Researcher: The target is a glycosyltransferase 2-like protein from an uncultured Caudovirales phage: MTLSILICSLHKRSGMMRGLVDELRRQINGSEEVEILTHVDGGEISTGNKRNTLVNIARGTYVVHVDDDDEVASDYVSSILEAAKQDTDAIVFNGIMTTDGLNPKKWYISKDLPYKSEIRNGQEIYLRYPNHIVPIKRRIALQVPFENKYREEDYNFATQLHKRELIKTETKIDKELYTYKFVNHK

The starting minibinder has 68 residues: MKIKDGLFPFDFFEIDEADFNLALKILSKGETDLQYIFRFTNDEYIIMLSKKAIKEFKKKLEKEKKKQ

Folding the sequences together gives this model.
Amino acid sequence: MTLSILICSLHKRSGMMRGLVDELRRQINGSEEVEILTHVDGGEISTGNKRNTLVNIARGTYVVHVDDDDEVASDYVSSILEAAKQDTDAIVFNGIMTTDGLNPKKWYISKDLPYKSEIRNGQEIYLRYPNHIVPIKRRIALQVPFENKYREEDYNFATQLHKRELIKTETKIDKELYTYKFVNHK
Amino acid sequence: MKIKDGLFPFDFFEIDEADFNLALKILSKGETDLQYIFRFTNDEYIIMLSKKAIKEFKKKLEKEKKKQ
């Protein structure tokens, strides 16, 4: 088992989660190297604790979280599995943030990047160090429990990974594999 | 968090694709408060529930199967 894809959701969001799961199953296309884990409740368990449970039961060498309201590129699984052959601590890639389906802004992730925004060619871009949407070795993910919080658990996870320098090596995929869909009215 | 024998148990059972699809339909309606985990690979579908929740979920699943 090479990759565990970890998805937290709520009962009322299960239709959205199913759409994401169906796309990932299509991309897996009979591979035995990938599993999907979904953790669903009524909201009585924090997002951080749901993520922790999934990391603990994952079978993959790599773990990655995908948020149930986000989108993945059509080559998301195949690109990650190819990069996993290099056996580095993390597999980083680029992505897009949209606001209400509009105004796409690019983001870039690397262990050697700061947490900031910049203007490049008149456009705002985001620079990030690795976070929960980056495939990382499960043995590393286990060292950084998510906080027992509904929000900002992902920020703390990324901050601890970075401050403790837990990612020593990375493989870079120069593709936009993930779209973070920010919605102002959530 | 560590999963320990008997302290924070997820019991699991394997289901077929038809039962998996029906389980997702039940849960997508938001009519349950059960905590659950689905694990699935290419050809394996596993539901993980607390020991208490498994019996309740099996009842809901069988009820929905009878409506078909």

Where does it sit?

Modeller: Its second strand pairs with the target strand running through I36, T38 and V40. Its first helix faces target R18 and R25, and the loop before the strand lies near target H11. All structures and outcomes here come from computation, with nothing measured in the lab.

Researcher: What does Y36H do in that binder strand?

Modeller: It ranks lower. Histidine keeps the backbone pairing and packing with target V40 but loses tyrosine's contact with target H11. The smaller, more polar ring probably gives up surface with nothing in return.

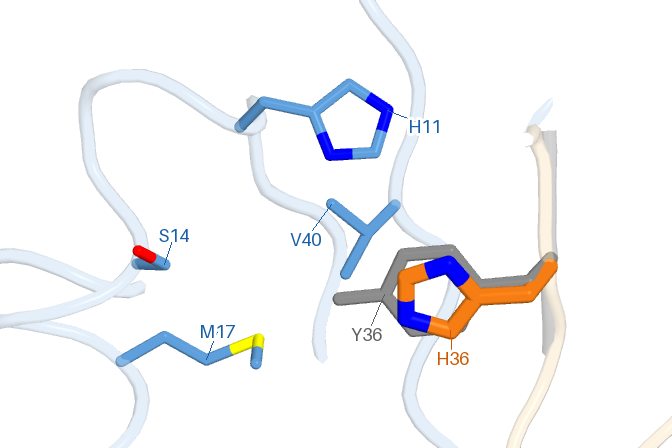
Y36H near target H11 and V40, with the old side chain gray, the new one orange and target residues blue. These views use one predicted model apiece and draw its polar contacts as dashes; a bond that most other predictions lack is treated as absent in the text.

Researcher: And M1F+F20M+L24E, at the binder's N-terminus and in its first helix?

Modeller: Together they are predicted to weaken binding. E24 gains a salt bridge to target R25, but position 1 loses its backbone hydrogen bond to target N56, and M20 makes no lasting contact. Their effects can't be separated.

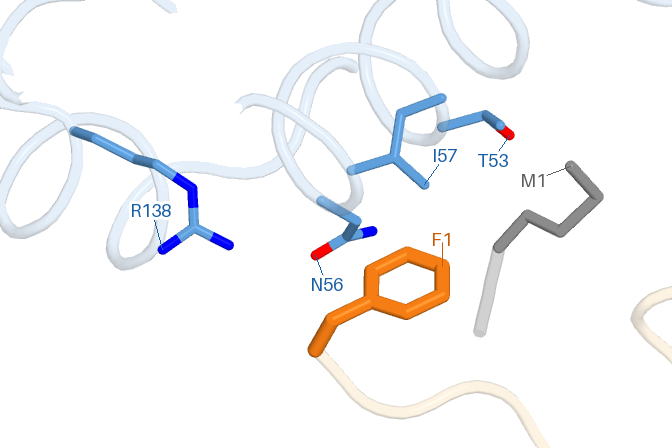
M1F near target T53, N56 and I57, with the old binder overlaid on the new pose.

Researcher: What about L34F, in the loop before the pairing strand?

Modeller: That ranks higher and is carried forward. The backbone hydrogen bond to target H11 stays, while binder S28 gains contacts with target G15 and R18. The ring adds no contact itself, so it may help by settling the loop and neighbouring helix.

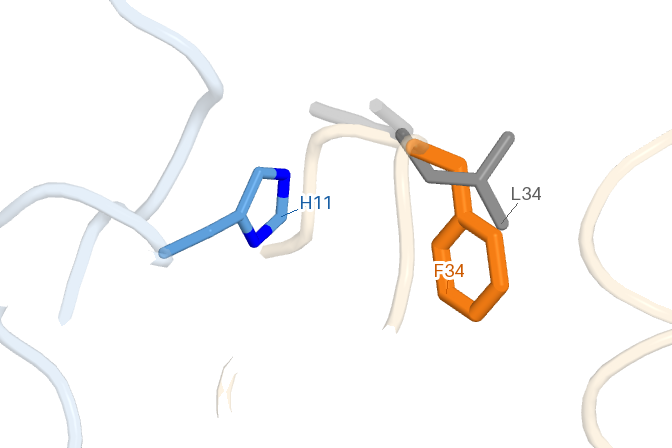
L34F beside target H11.

Researcher: Next door, Q35P?

Modeller: Binding is predicted to strengthen, and this becomes the best design so far. Glutamine's hydrogen bond to target H39 goes, but proline keeps the packing against D41 and adds I45. Its rigid ring may also preshape the entry to the strand.

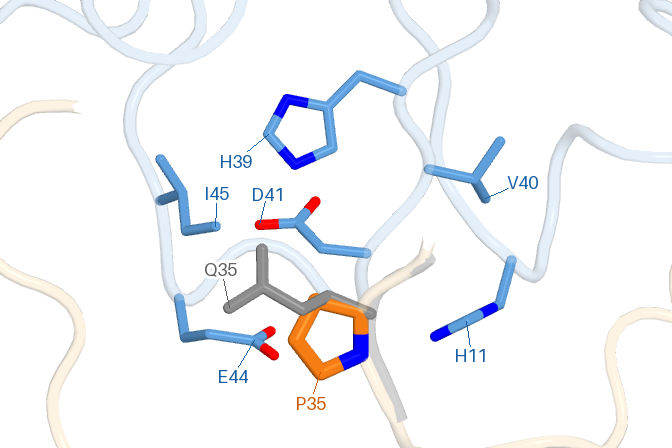
Q35P near target H39, D41 and I45.

Researcher: How does N21E fare in the first helix?

Modeller: The ranking is about the same, so N21 stays. A hydrogen bond to target R25 becomes salt bridges to R18 and R25, but binder E17 loses its own bridge to R25. The gain and loss may cancel.

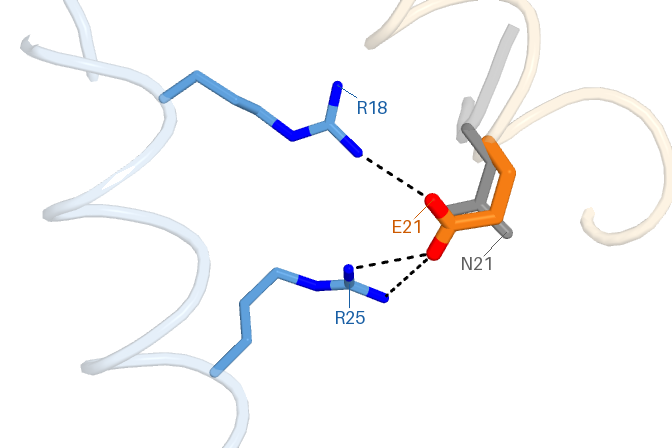
N21E with target R18 and R25.

Researcher: Further along that helix, S28Y?

Modeller: It makes no clear difference and isn't kept this round. Tyrosine lies against target M17 and R18, whereas serine touched R18 and made a backbone hydrogen bond to G15. Binder E17 and N21 also let go of target R25, perhaps offsetting the added surface.

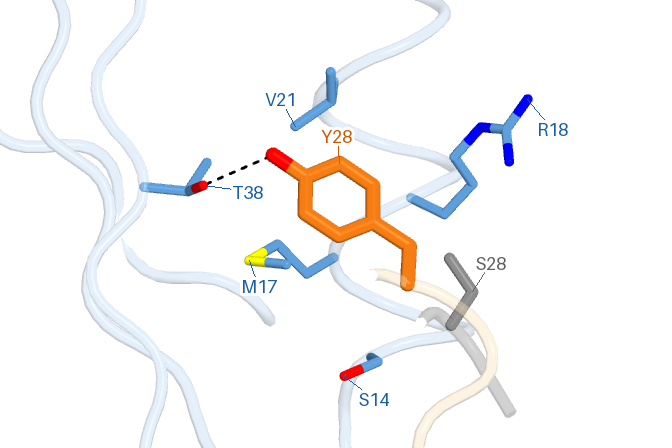
S28Y near target S14, M17 and R18.

Researcher: What of D5T+E17R+R39Q, spanning an early loop, the helix and the strand?

Modeller: This set ranks lower. Position 5 has no stable contact either way. R17 forfeits the salt bridge to target R25, a like charge. Q39 has only a hydrogen bond to target E35 where arginine had a salt bridge, and no longer reaches I57 or R59. Either loss could be responsible.

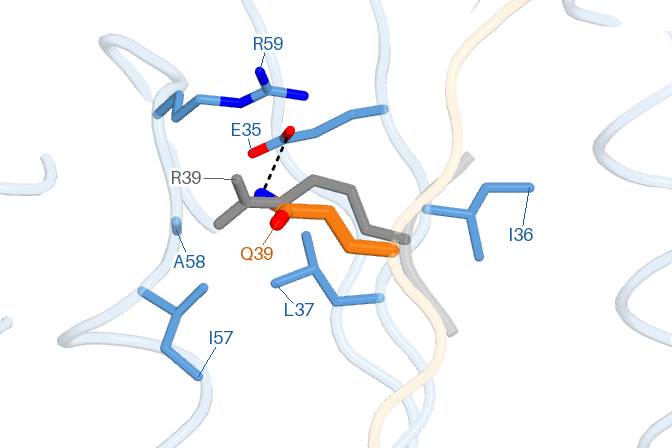
R39Q near target E35, L37, I57 and R59.

Researcher: And N21E+D33H+P35L, in the helix and the loop after it?

Modeller: They rank far lower, with no reliable pose from which to read contacts. N21E was neutral alone, so suspicion falls on the loop: D33 lay at the fringe of target H11 and E44, and P35 rested on D41 and I45. Neither mutation is isolated.

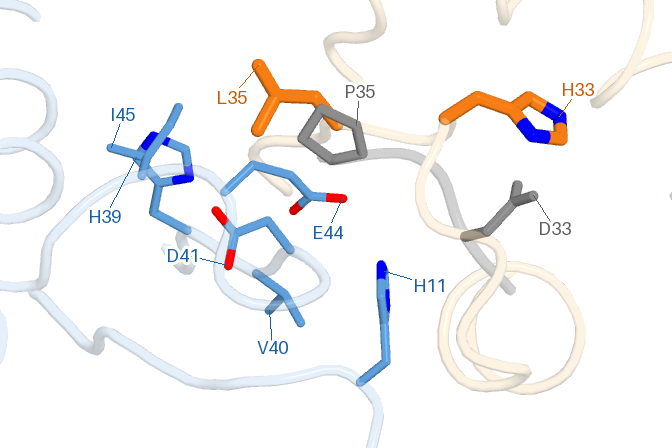
P35L and D33H near target H11, D41, E44 and I45.

Researcher: What happens with R39P alone, in the strand?

Modeller: It is predicted to weaken binding. Proline still touches target L37 but loses the E35 salt bridge, the hydrogen bond to I57's backbone and the packing on R59. Proline also suits strands poorly. Arginine's reach and charge seem useful despite the like charge of R59 nearby.

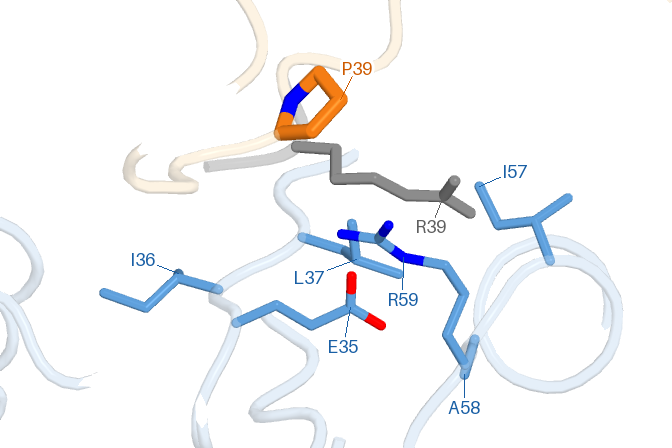
R39P near target E35, L37, I57 and R59.

Researcher: How about S28Y+Y36M+N42K, in the helix, the strand and the loop beyond?

Modeller: The combination ranks higher, and all three are carried forward. Y28 spreads over target S14, G15, M17 and R18, while binder L27 gains contacts with S14 and V40. M36 gives up tyrosine's packing, keeps the V40 pairing and adds a backbone hydrogen bond to target H39. K42 leaves target G30 for N29, S31 and E32, whose charge complements lysine. Flexible methionine may let the helix settle closer, but no single mutation can be credited, and S28Y alone was neutral.

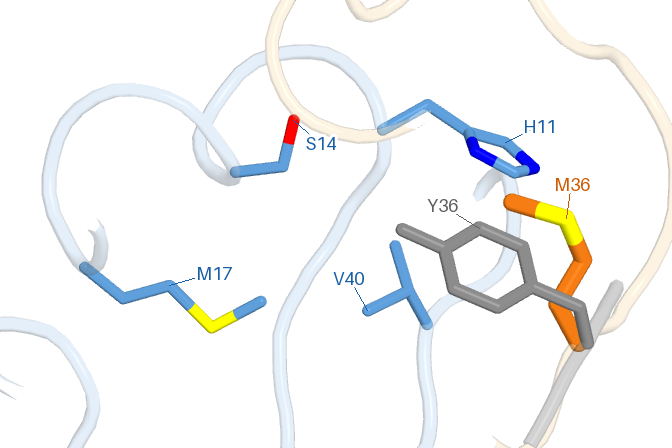
Y36M near target H11, S14, M17 and V40.

Researcher: What does F40Y do, further down the strand?

Modeller: A large weakening of binding is predicted. The ring still meets target R25 and I36, and the backbone pairing holds, but contact with V21 disappears. The added hydroxyl probably fits badly in this largely nonpolar spot and displaces the ring.

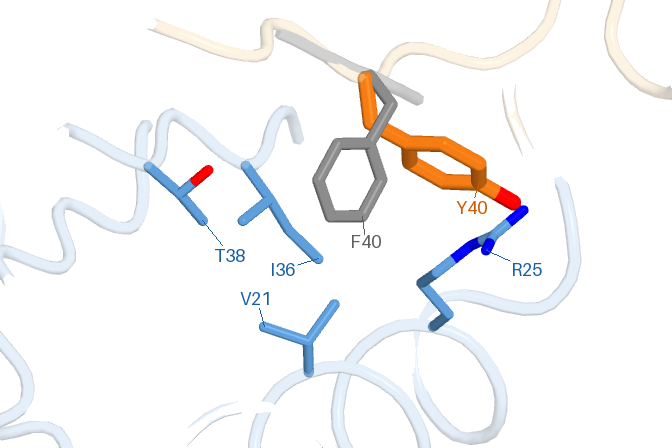
F40Y among target V21, R25, I36 and T38.

Researcher: And F38V, in the middle of the strand?

Modeller: It ranks far lower. Both residues pair with target T38 through the backbone, so the local contacts don't explain it. However, binder E17, F20 and N21 all lose target R25, suggesting that the large ring props the helix in position.

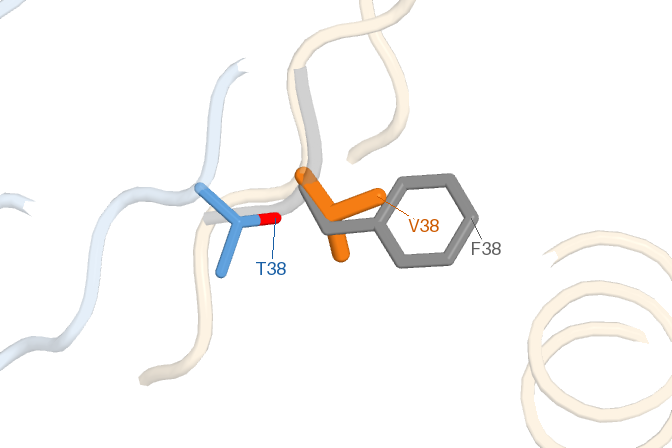
F38V opposite target T38.

Researcher: What about E31N, in the loop after the helix?

Modeller: The ranking is essentially unchanged, and E31 stays. Neither side chain holds a contact with the target, so the charge here probably matters little.

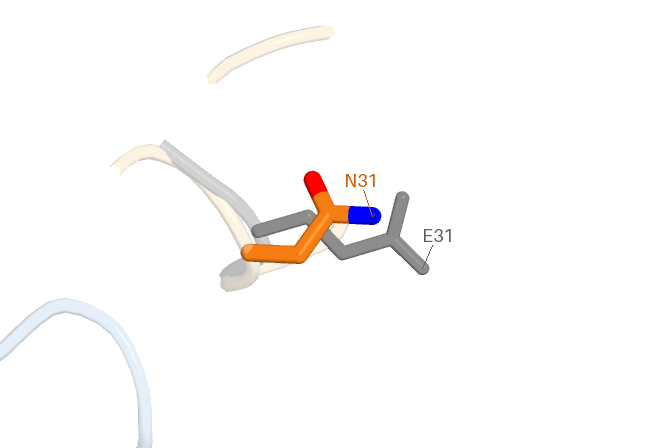
E31N, with no target residue close enough to draw.

Researcher: And D5Y, in the early loop?

Modeller: This one ranks lower. Aspartate had no stable contact, and tyrosine only grazes target T53. Binder F20 loses target R25 and K42 shifts from N29 and S31 to G30, but the contacts offer no clear cause.

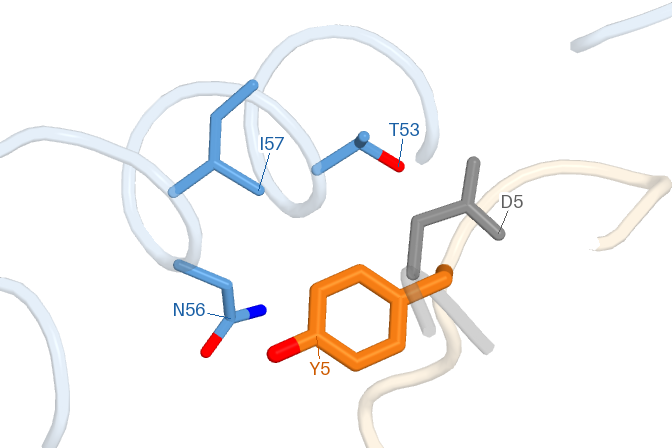
D5Y near target T53, N56 and I57.

Researcher: How does L24I+T32K+F38V do, across helix, loop and strand?

Modeller: Predicted binding is much weaker. Position 24 stays peripheral, and K32 loses threonine's packing and backbone hydrogen bond with target H11. V38 still pairs with T38, but binder E17 and N21 again release target R25. F38V was very costly alone, so it could account for the drop.

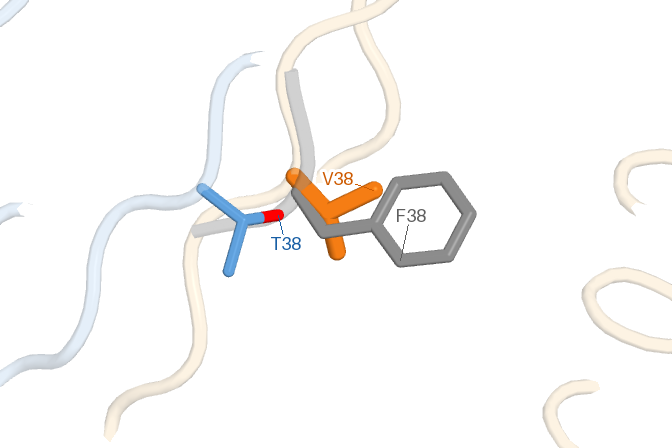
F38V with target T38.

Researcher: What follows from E17D, in the helix?

Modeller: The design ranks lower. Aspartate keeps the charge but loses the salt bridge to target R25, presumably because it is too short. Binder T32 also loses its hydrogen bond to target H11.

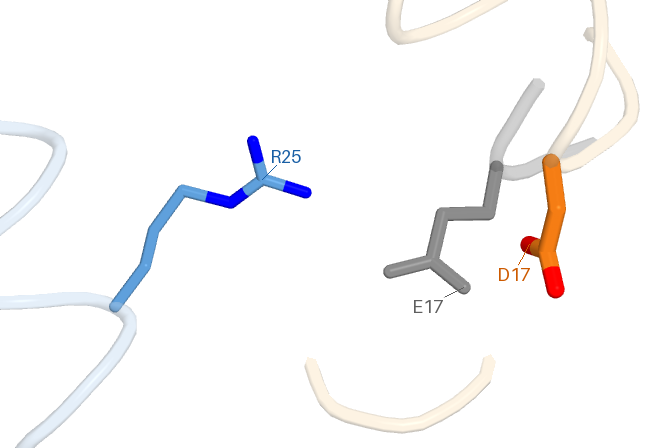
E17D near target R25.

Researcher: And F40G, back in the strand?

Modeller: Glycine is predicted to weaken binding. The backbone pairing with target I36 survives, but the packing against V21, R25 and I36 goes with the ring. The drop is smaller than with tyrosine, so an empty space may be easier to tolerate than a misplaced hydroxyl.

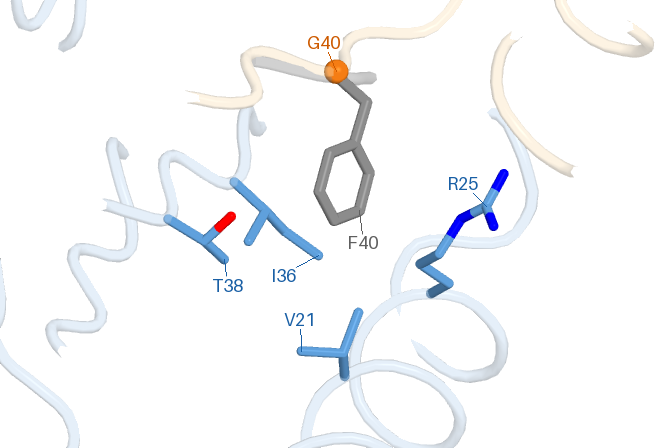
F40G near target V21, R25 and I36.

Researcher: Which design is best overall?

Modeller: The one carrying S28Y+L34F+Q35P+Y36M+N42K, which ranks far higher than the start and has a confidently predicted interface: MKIKDGLFPFDFFEIDEADFNLALKILYKGETDFPMIFRFTKDEYIIMLSKKAIKEFKKKLEKEKKKQ

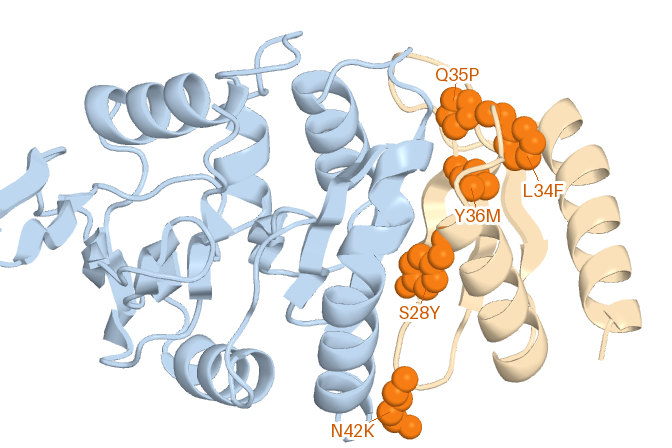
The final complex, with the target pale blue, the binder pale orange and side chains that differ from the start as orange spheres.

Researcher: So what does this target want from a binder?

Modeller: The predictions favor a strand whose positions 36, 38 and 40 pair with target V40, T38 and I36, with the right side chains on top of that pairing. Phenylalanine suits 38, apparently as support for the helix, and 40, against target V21, R25 and I36. Arginine at 39 reaches target E35 and I57, and glutamate at 17 reaches R25. The entry loop does well with phenylalanine at 34 and proline at 35. Tyrosine at 28, methionine at 36 and lysine at 42 are favored as a set.

They disfavor shrinking either strand phenylalanine, adding a hydroxyl at 40, shortening the acid at 17, and placing histidine at 36, proline at 39 or tyrosine at 5. An extra salt bridge to the target's helix brings no evident gain when it displaces an existing one.